Target, an acyl carrier protein from Bacteroidota: MDKSQKLDEVMALALSVPLEEINDDLAYQSIPEWDSMSHMVLMTELETAFGISIETDDMLEMNTMPKVREILQKYGVMQTN

Starting nanobody, numbered sequentially along the chain: DVQLVESGGGLVQPGGSLRLSCAASGDFSILFEMGWYRQAPGKQRELVATILVLGTTDYADSVKGRFTISRDNAKNTVYLQMNSLRPEDTAVYYCNAEVLGRGEPPEDYWGQGTLVTVSS

This is the structural model for those sequences.
Amino acid sequence: MDKSQKLDEVMALALSVPLEEINDDLAYQSIPEWDSMSHMVLMTELETAFGISIETDDMLEMNTMPKVREILQKYGVMQTN
Amino acid sequence: DVQLVESGGGLVQPGGSLRLSCAASGDFSILFEMGWYRQAPGKQRELVATILVLGTTDYADSVKGRFTISRDNAKNTVYLQMNSLRPEDTAVYYCNAEVLGRGEPPEDYWGQGTLVTVSS
């Protein structure tokens, strides 16, 4: 399975939104479902799904879909495109 | 602990169809990824198809257009519909599931396998 497809489904599950809401325009506070509380839940769900421990500074930077993918590449769990 | 039980294998003529099922049971939170792998005699186990919890699918090139993977999340069951079967599809088919737990790395589980034989 493409790791980007896995990421999209994790995002949709964690934010409780349809998979169609997961696109390159999705960002922190771009939809009401992605706020400060759900962001911390989302970070925990990403750690679980990819088997990694994300540093706090990186969690704060993961506020758009492109940045989420970029930082997950840093942790070795995302394919380069 | 998670158990995967495959069924639906058997002997079929070329061009025929089979439907495999794999039911998951046990103590798990989320069956995030389920899939089918196969191993023919003398060959390495290879991916056939996978499906994620929300329905995203992926197929090996050799089976695209002939096989369809699906899942029923209410029954914790994954299916593989195999059409236009060829002798090259002869293999033991294994069910795989990736289970997510809170605060734990993902865990993979495997079924015991079900034999599919495609022969005249």
């Amino acid at each position: 399975m493409d790791k980007s497809q896995k990421l999209d489904e994790v995002m949709a599950l964690a934010l409780s939104v349809p998979l169609e809401e997961i696109n390159d325009d999705l960002a922190y506070q771009s939809i009401p479902e992605w706020d400060s509380m759900s962001h911390m839940v989302l970070m925990t769900e990403l750690e679980t799904a990819f088997g990694i421990s994300i540093e706090t500074d990186d969690m704060l930077e993961m506020n758009t879909m492109p940045k989420v993918r970029e930082i997950l590449q840093k942790y070795g769990v995302m394919q380069t495109n | 602990d998670v158990q995967l039980v495959e069924s639906g294998g058997g002997l079929v003529q070329p061009g025929g169809s089979l439907r495999l099922s794999c039911a998951a049971s046990g103590d798990f939170s989320i069956l995030f990824e389920m899939g089918w792998y196969r191993q023919a005699p003398g060959k390495q186990r290879e991916l056939v198809a996978t499906i994620l919890v929300l329905g995203t699918t992926d197929y090996a090139d050799s089976v695209k257009g002939r096989f369809t993977i699906s899942r029923d999340n209410a029954k914790n069951t994954v299916y593989l519909q195999m059409n236009s079967l060829r002798p090259e599809d002869t293999a033991v088919y294994y069910c795989n599931a990736e289970v997510l737990g809170r605060g734990e790395p993902p865990e993979d589980y495997w079924g015991q396998g079900t034999l599919v034989t495609v022969s005249s």

However plausible they seem, all structures and binding effects here are computed predictions, and none has been measured.

## Mutant 1

Q: The binder's Glu33 in CDR1 grazes the target's Met1, and its Glu98 in CDR3 forms a salt bridge with the target's Lys6. What follows from aspartate in place of Glu33 and threonine in place of Glu98?

A: Predicted binding is weaker than for the starting design, which remains the incumbent. No reliable pose emerges. Threonine cannot form the salt bridge, a possible cause, though neither swap is tested alone.

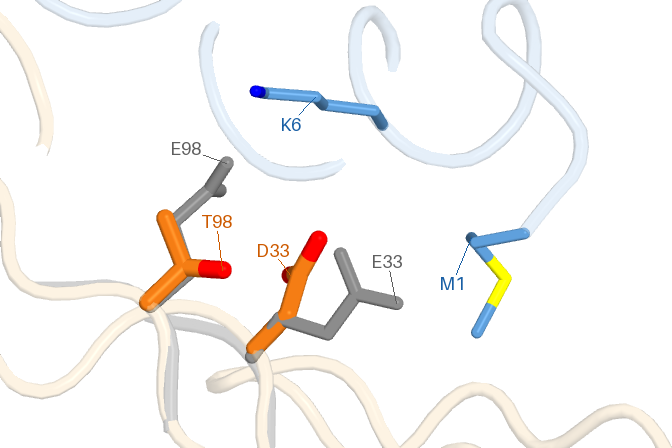
Asp33 and Thr98 overlaid on the earlier pose near the target's Met1 and Lys6, with old side chains gray, new ones orange and target residues blue. Throughout, dashed lines are the polar contacts of just the one model drawn; the text follows the consensus of the predictions, so the two can differ.

## Mutant 2

Q: In CDR2, Leu54 lies against the target's Glu9 and Leu13 and makes a backbone hydrogen bond to Glu9, while Thr57 brushes Met1 and Gln5. How do phenylalanine in place of Leu54 and valine in place of Thr57 fare?

A: The mutant ranks lower, and its placement is uncertain. A rigid ring may fit this helix surface less well than leucine does.

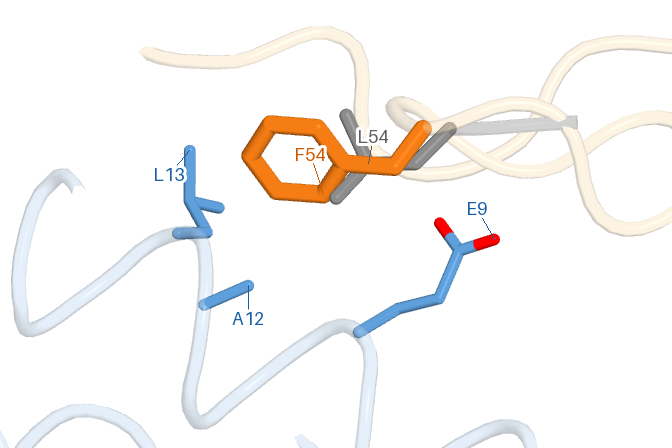
Phenylalanine in place of Leu54, with the target's Glu9, Ala12 and Leu13.

## Mutant 3

Q: CDR2's Ile51 only skims the target's Met1, whereas Asp58 rests against it. What about leucine in place of Ile51 and serine in place of Asp58?

A: This is expected to be a weaker binder, with no dependable pose. The modest contacts at stake do not explain why.

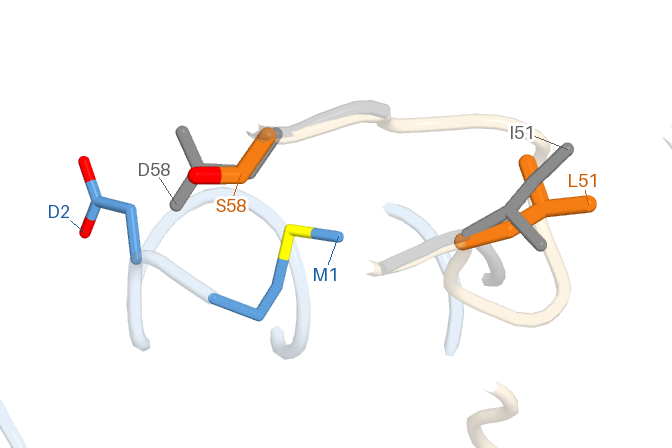
Leu51 and Ser58 overlaid on the earlier pose, near the target's Met1 and Asp2.

## Mutant 4

Q: Leu52 in CDR2 presses against the target's Met1 and Glu9, and Gly101 in CDR3 grazes Thr48. What happens with alanine in place of Leu52 and glutamate in place of Gly101?

A: Predicted binding weakens, and the docking is unresolved. Alanine probably leaves a gap, while losing glycine could also restrict CDR3.

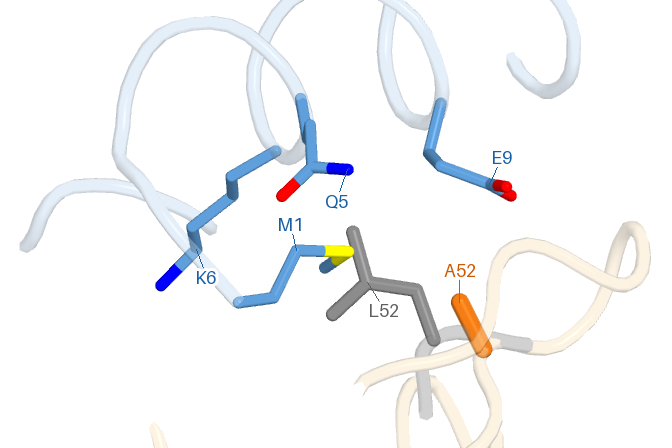
Alanine in place of Leu52, with the target's Met1, Gln5, Lys6 and Glu9.

## Mutant 5

Q: CDR1's Phe32 covers Lys6, Glu9, Val10 and Leu13 on a target helix, and CDR2's Gly55 hydrogen-bonds to Glu9 through its backbone. What comes of aspartate in place of Phe32 and tyrosine in place of Gly55?

A: The pair ranks lower and yields no trustworthy complex. Aspartate would bring negative charge near Glu9 and a greasy patch, and tyrosine might distort the loop.

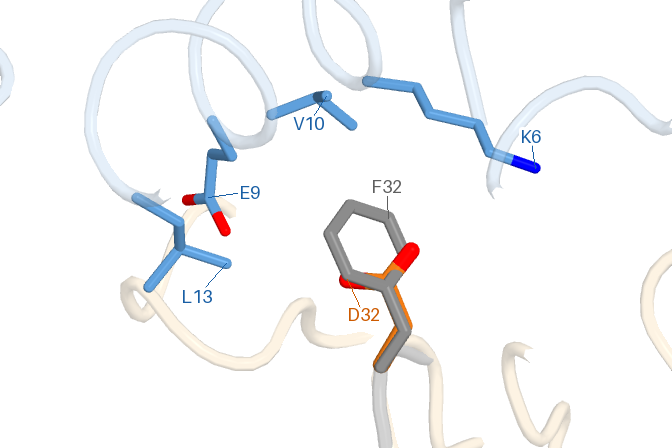
Aspartate in place of Phe32, overlaid on the earlier pose beside the target's Lys6, Glu9, Val10 and Leu13.

## Mutant 6

Q: Val53 in CDR2 contacts the target's Leu13 and makes a backbone hydrogen bond to Glu9; Glu107 in CDR3 has no lasting contact. What is the effect of arginine in place of Val53 and glutamine in place of Glu107?

A: Predicted binding is stronger, and this mutant becomes the incumbent. Arg53 keeps both of valine's interactions and Gln107 stays clear of the target, so the contacts do not account for the gain. Both swaps make the binder more positive, which may suit this acidic target.

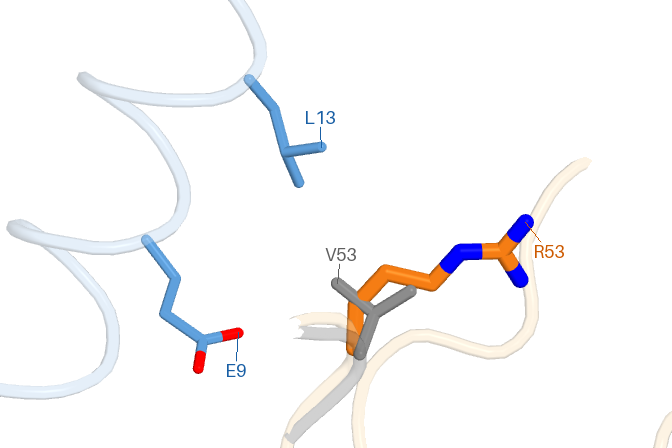
Arginine in place of Val53, with the target's Glu9 and Leu13.

## Mutant 7

Q: Glu33 still skims the target's Met1, and Asp58 leans on it. How does the incumbent respond to aspartate in place of Glu33 and asparagine in place of Asp58?

A: The result ranks lower and is set aside. Asp33 settles against Met1 and Asn58 hydrogen-bonds to Gln5, but Gly55 loses its backbone bond to Glu9. That loss may outweigh the new contacts.

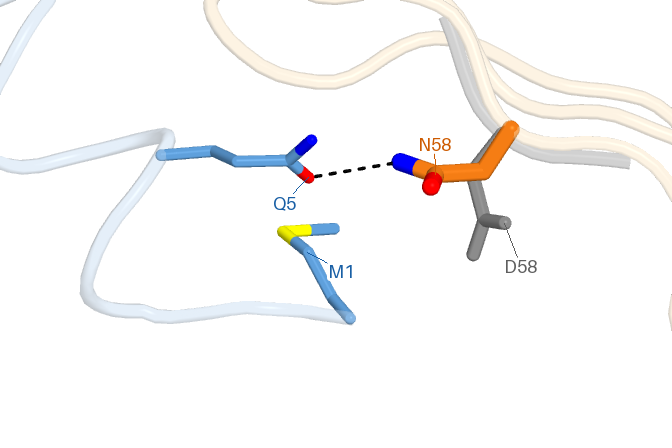
Asparagine in place of Asp58, with the target's Met1 and Gln5.

## Mutant 8

Q: Leu52 now nestles among the target's Met1, Gln5, Lys6 and Glu9, while CDR3's Leu100 sits against Ala49. What follows from phenylalanine in place of Leu52 and arginine in place of Leu100?

A: Predicted binding is much weaker, and no pose is credible. The ring may crowd a site sized for leucine, and arginine may be a poor partner for a small nonpolar residue.

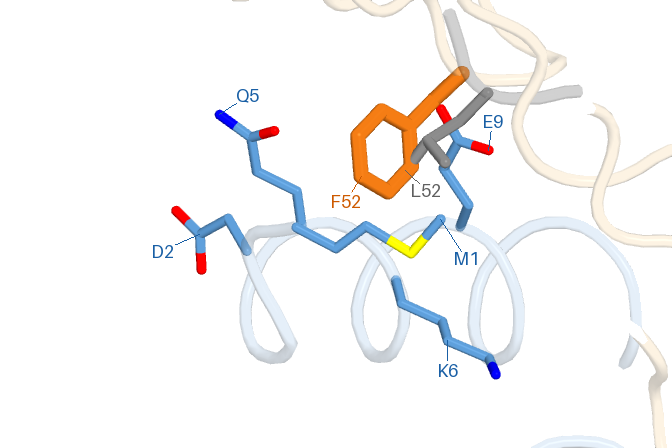
Phenylalanine in place of Leu52, with the target's Met1, Asp2, Gln5, Lys6 and Glu9.

## Mutant 9

Q: In the incumbent, Phe32 contacts the target's Lys6 and Val10, and CDR3's Gly103 has no persistent partner. What about leucine in place of Phe32 and tyrosine in place of Gly103?

A: This mutant ranks far lower and cannot be placed reliably. Leucine is hydrophobic but lacks the ring's broad face; tyrosine could also alter the shape of CDR3.

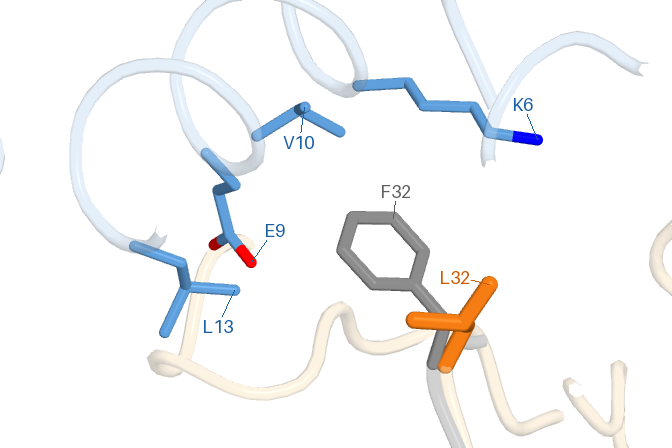
Leucine in place of Phe32, overlaid on the earlier pose beside the target's Lys6, Glu9, Val10 and Leu13.

## Mutant 10

Q: Phe32 lies on the target's Lys6 and Val10, and Thr57 brushes Met1. What if leucine in place of Phe32 comes with valine in place of Thr57?

A: A much weaker binder is expected, again without a settled pose. Suspicion falls on the swap shared with the previous mutant, although Val57 also appeared in a lower-ranking pair.

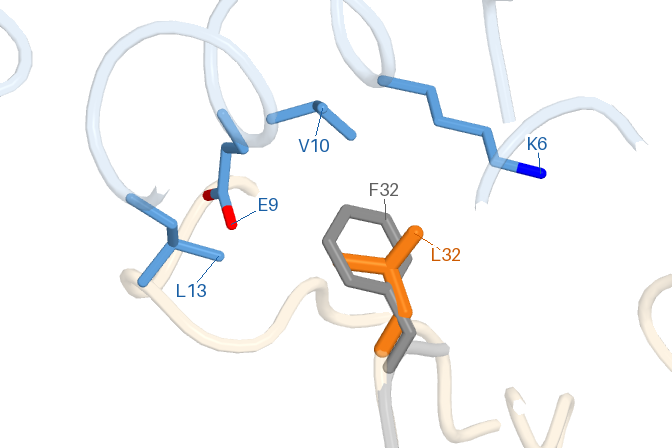
Leucine in place of Phe32, with the target's Lys6, Glu9, Val10 and Leu13.

## Mutant 11

Q: Leu52 fits among the target's Met1, Gln5, Lys6 and Glu9; CDR3's Pro106 lightly meets Lys6 and the stretch from Thr48 to Gly51. How do glycine in place of Leu52 and glycine in place of Pro106 fare?

A: Predicted binding is far weaker, with the arrangement left uncertain. Removing the leucine side chain likely empties a well-filled site, and both glycines could loosen their loops.

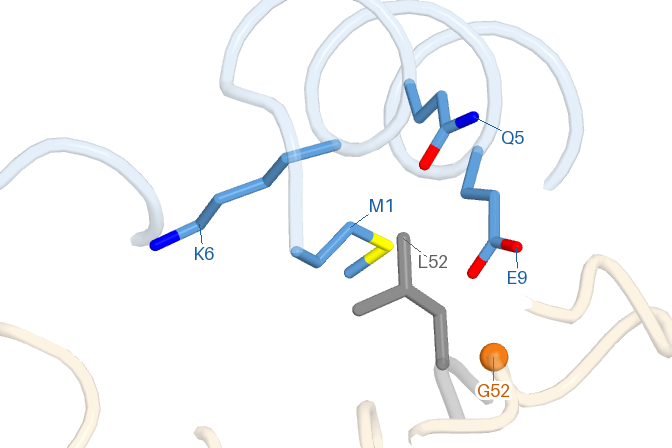
Glycine in place of Leu52, with the target's Met1, Gln5, Lys6 and Glu9.

## Mutant 12

Q: Phe32 touches the target's Lys6 and Val10, and Leu100 touches Ala49. What results from leucine in place of Phe32 and isoleucine in place of Leu100?

A: The mutant ranks lower. Ile100 reaches Thr48 as well as Ala49, but Leu32 keeps only Lys6. Losing Val10 supports the idea that leucine covers too little of the helix.

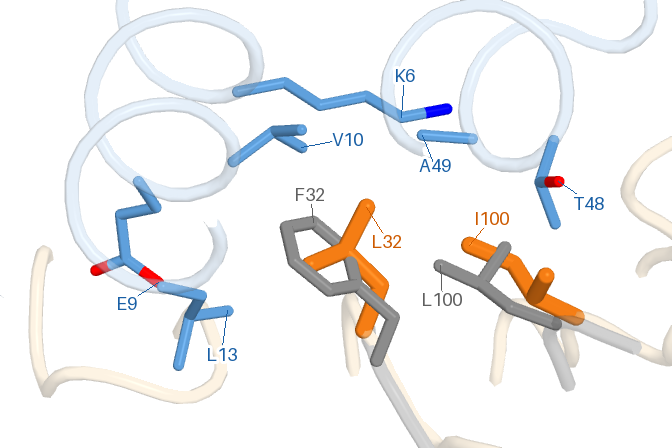
Leu32 and Ile100, with the target's Lys6, Glu9, Val10, Leu13, Thr48 and Ala49.

## Mutant 13

Q: Leu100 rests on the target's Ala49, and Pro106 skirts Lys6 and Thr48 through Gly51. What happens with threonine in place of Leu100 and threonine in place of Pro106?

A: Predicted binding is about the same, so the incumbent stays. Thr100 hydrogen-bonds to the backbone of Thr48 and Ala49, while Thr106 makes no lasting contact. The binder's Glu98 gains a salt bridge with Lys3, and its Arg102 meets Glu47 and forms another. These polar links may simply offset the lost nonpolar contact.

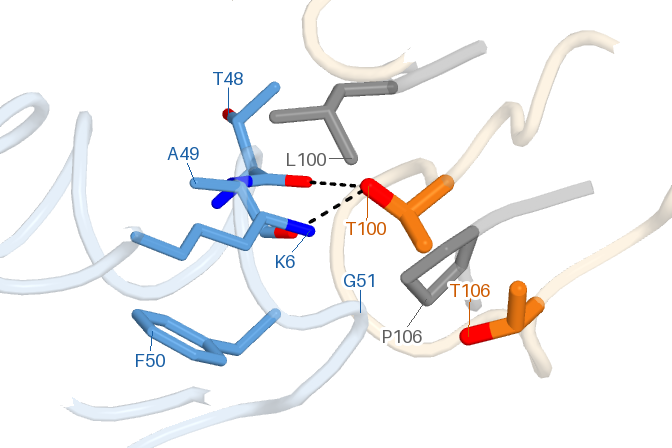
Thr100 and Thr106 near the target's Lys6 and Thr48 through Gly51, with the old binder overlaid on the new pose.

## Mutant 14

Q: Between them, Phe32 and Leu52 contact the target's Met1, Gln5, Lys6, Glu9 and Val10. What comes of serine in place of Phe32 and histidine in place of Leu52?

A: The pair ranks far lower, and no convincing pose is found. Two hydrophobic side chains turn polar at once, probably undoing much of the close fit along the helix.

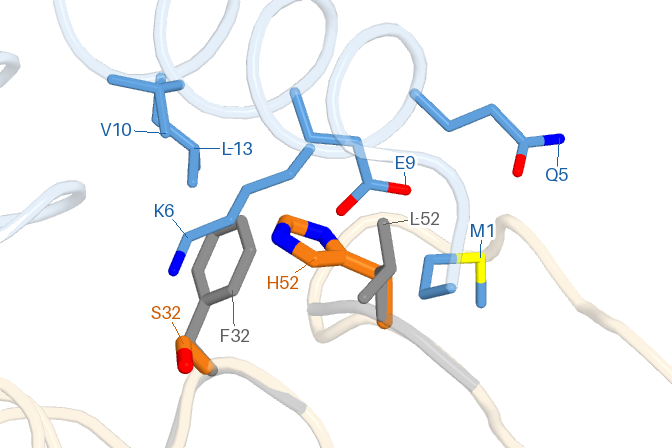
Ser32 and His52 overlaid on the earlier pose, beside the target's Met1, Gln5, Lys6, Glu9, Val10 and Leu13.

## Mutant 15

Q: Phe32 meets the target's Lys6 and Val10; Leu54 meets Leu13 and Glu9, bonding to the latter through its backbone. What about glutamine in place of Phe32 and tyrosine in place of Leu54?

A: This is expected to be a much weaker binder, and its pose is doubtful. Glutamine offers little nonpolar surface, and tyrosine, like phenylalanine earlier, may be too bulky at position 54.

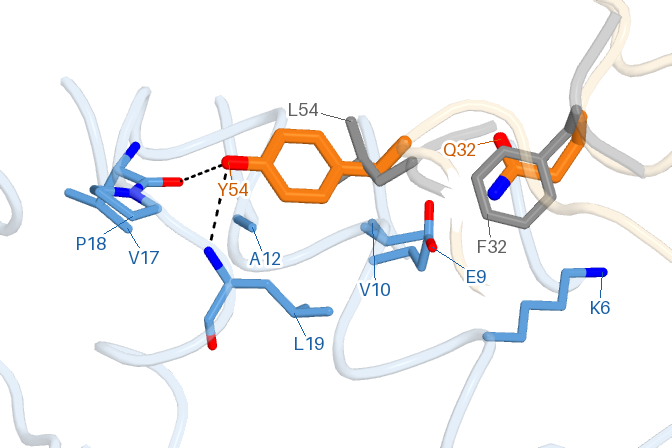
Gln32 and Tyr54, with target residues including Lys6, Glu9, Val10, Ala12 and Leu19.

## Mutant 16

Q: Neither Arg102 nor Asp108 in CDR3 holds a contact with the target in the incumbent. What is the effect of proline in place of Arg102 and tyrosine in place of Asp108?

A: The mutant ranks higher and takes over as the incumbent, retaining Arg53 and Gln107. Pro102 just grazes the target's Thr48, and Tyr108 has no lasting partner. The contacts explain little, though proline might steady the loop.

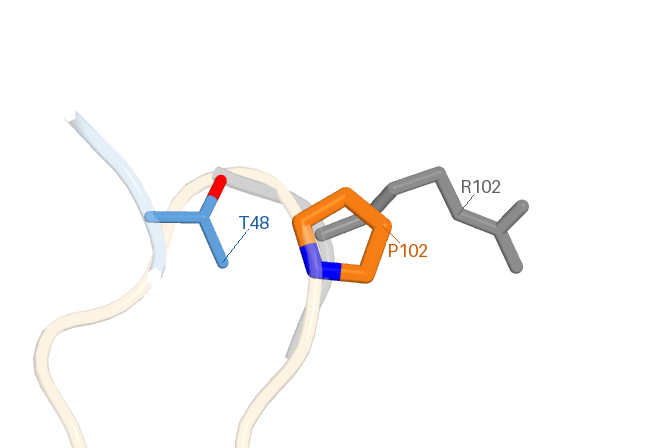
Proline in place of Arg102, with the target's Thr48.

## Mutant 17

Q: Leu54 still lies against the target's Glu9 and Leu13, with its backbone bond to Glu9, and Gly101 brushes Thr48. How do arginine in place of Leu54 and valine in place of Gly101 fare?

A: Predicted binding is much weaker, and the docking is unreliable. Although Glu9 offers an opposite charge, arginine may fit Leu13 poorly. Valine could also strain a turn that relies on glycine.

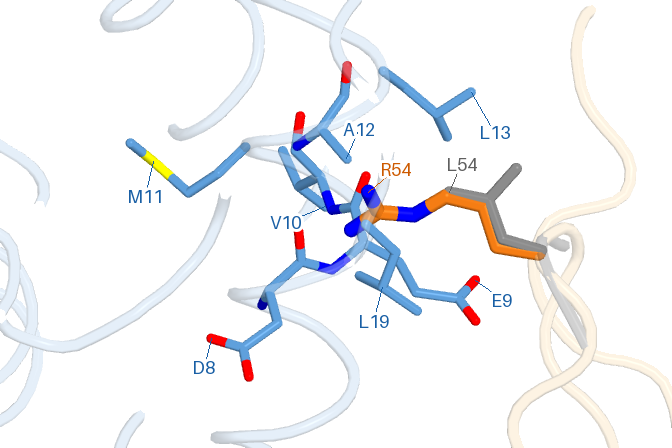
Arginine in place of Leu54, overlaid on the earlier pose near the target's Asp8 through Leu13 and Leu19.

## Mutant 18

Q: Glu33 and Asp58 now each make only glancing contact with the target's Met1. What do aspartate in place of Glu33 and asparagine in place of Asp58 do in this incumbent?

A: A stronger binder is expected, and both swaps are kept. Asp33 still grazes Met1, and Asn58 hydrogen-bonds to Gln5. Unlike in mutant 7, Gly55 retains its bond to Glu9, which may let the new bond count as a gain. The same pair ranks differently once Pro102 and Tyr108 are present.

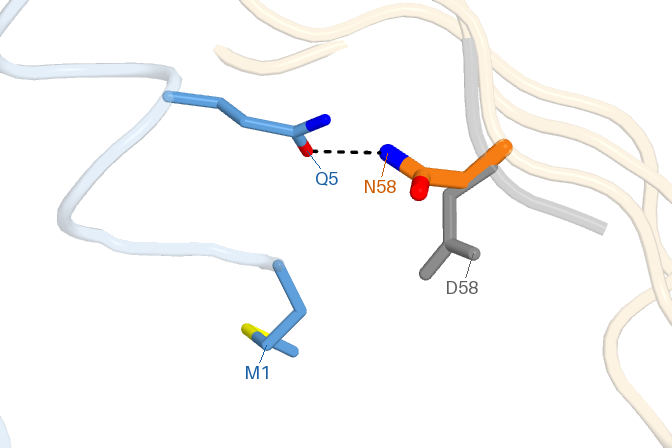
Asparagine in place of Asp58, with the target's Met1 and Gln5.

## What the target wants

The best design overall is mutant 18, carrying Asp33, Arg53, Asn58, Pro102, Gln107 and Tyr108: DVQLVESGGGLVQPGGSLRLSCAASGDFSILFDMGWYRQAPGKQRELVATILRLGTTNYADSVKGRFTISRDNAKNTVYLQMNSLRPEDTAVYYCNAEVLGPGEPPQYYWGQGTLVTVSS

It ranks far higher than the start, and its predicted interface is moderately confident.

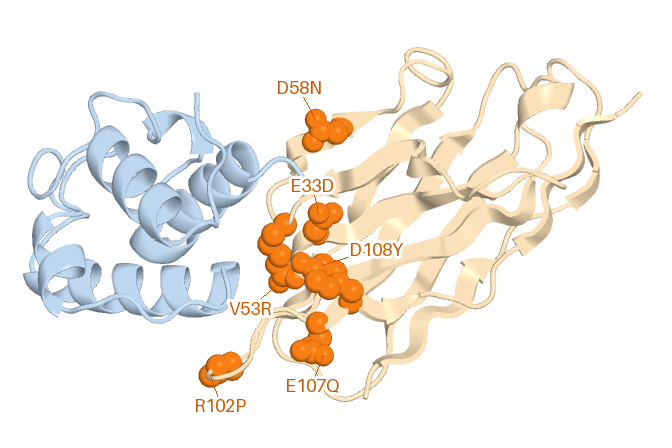
The whole final complex, with the target pale blue, the binder pale orange and side chains that differ from the start as orange spheres.

The predictions favor a close hydrophobic fit along the target's helix from Gln5 to Leu13. The binder's Phe32 supplies a broad ring over Lys6, Glu9, Val10 and Leu13. Leu52 fits against Gln5, Lys6 and Glu9, and Leu54 against Glu9 and Leu13, both apparently needing a medium-sized aliphatic side chain.

The target's Glu9 is the polar hub, hydrogen-bonded by the backbone of binder residues 53 to 56 and by Thr56's side chain. Around it, the predictions favor an acidic Glu98 facing Lys6, and an amide at position 58 for Gln5 provided the Glu9 bonds survive. There is more latitude at position 53, which accepts arginine, and at 100, where leucine against Ala49 and a hydrogen-bonding threonine appear in similarly ranked designs.

Swaps to avoid are smaller or polar residues at 32, tiny or ring-bearing ones at 52, aromatics or arginine at 54, and probably replacements for Gly55 and Gly101. Because every swap came in a pair, these preferences remain inferences.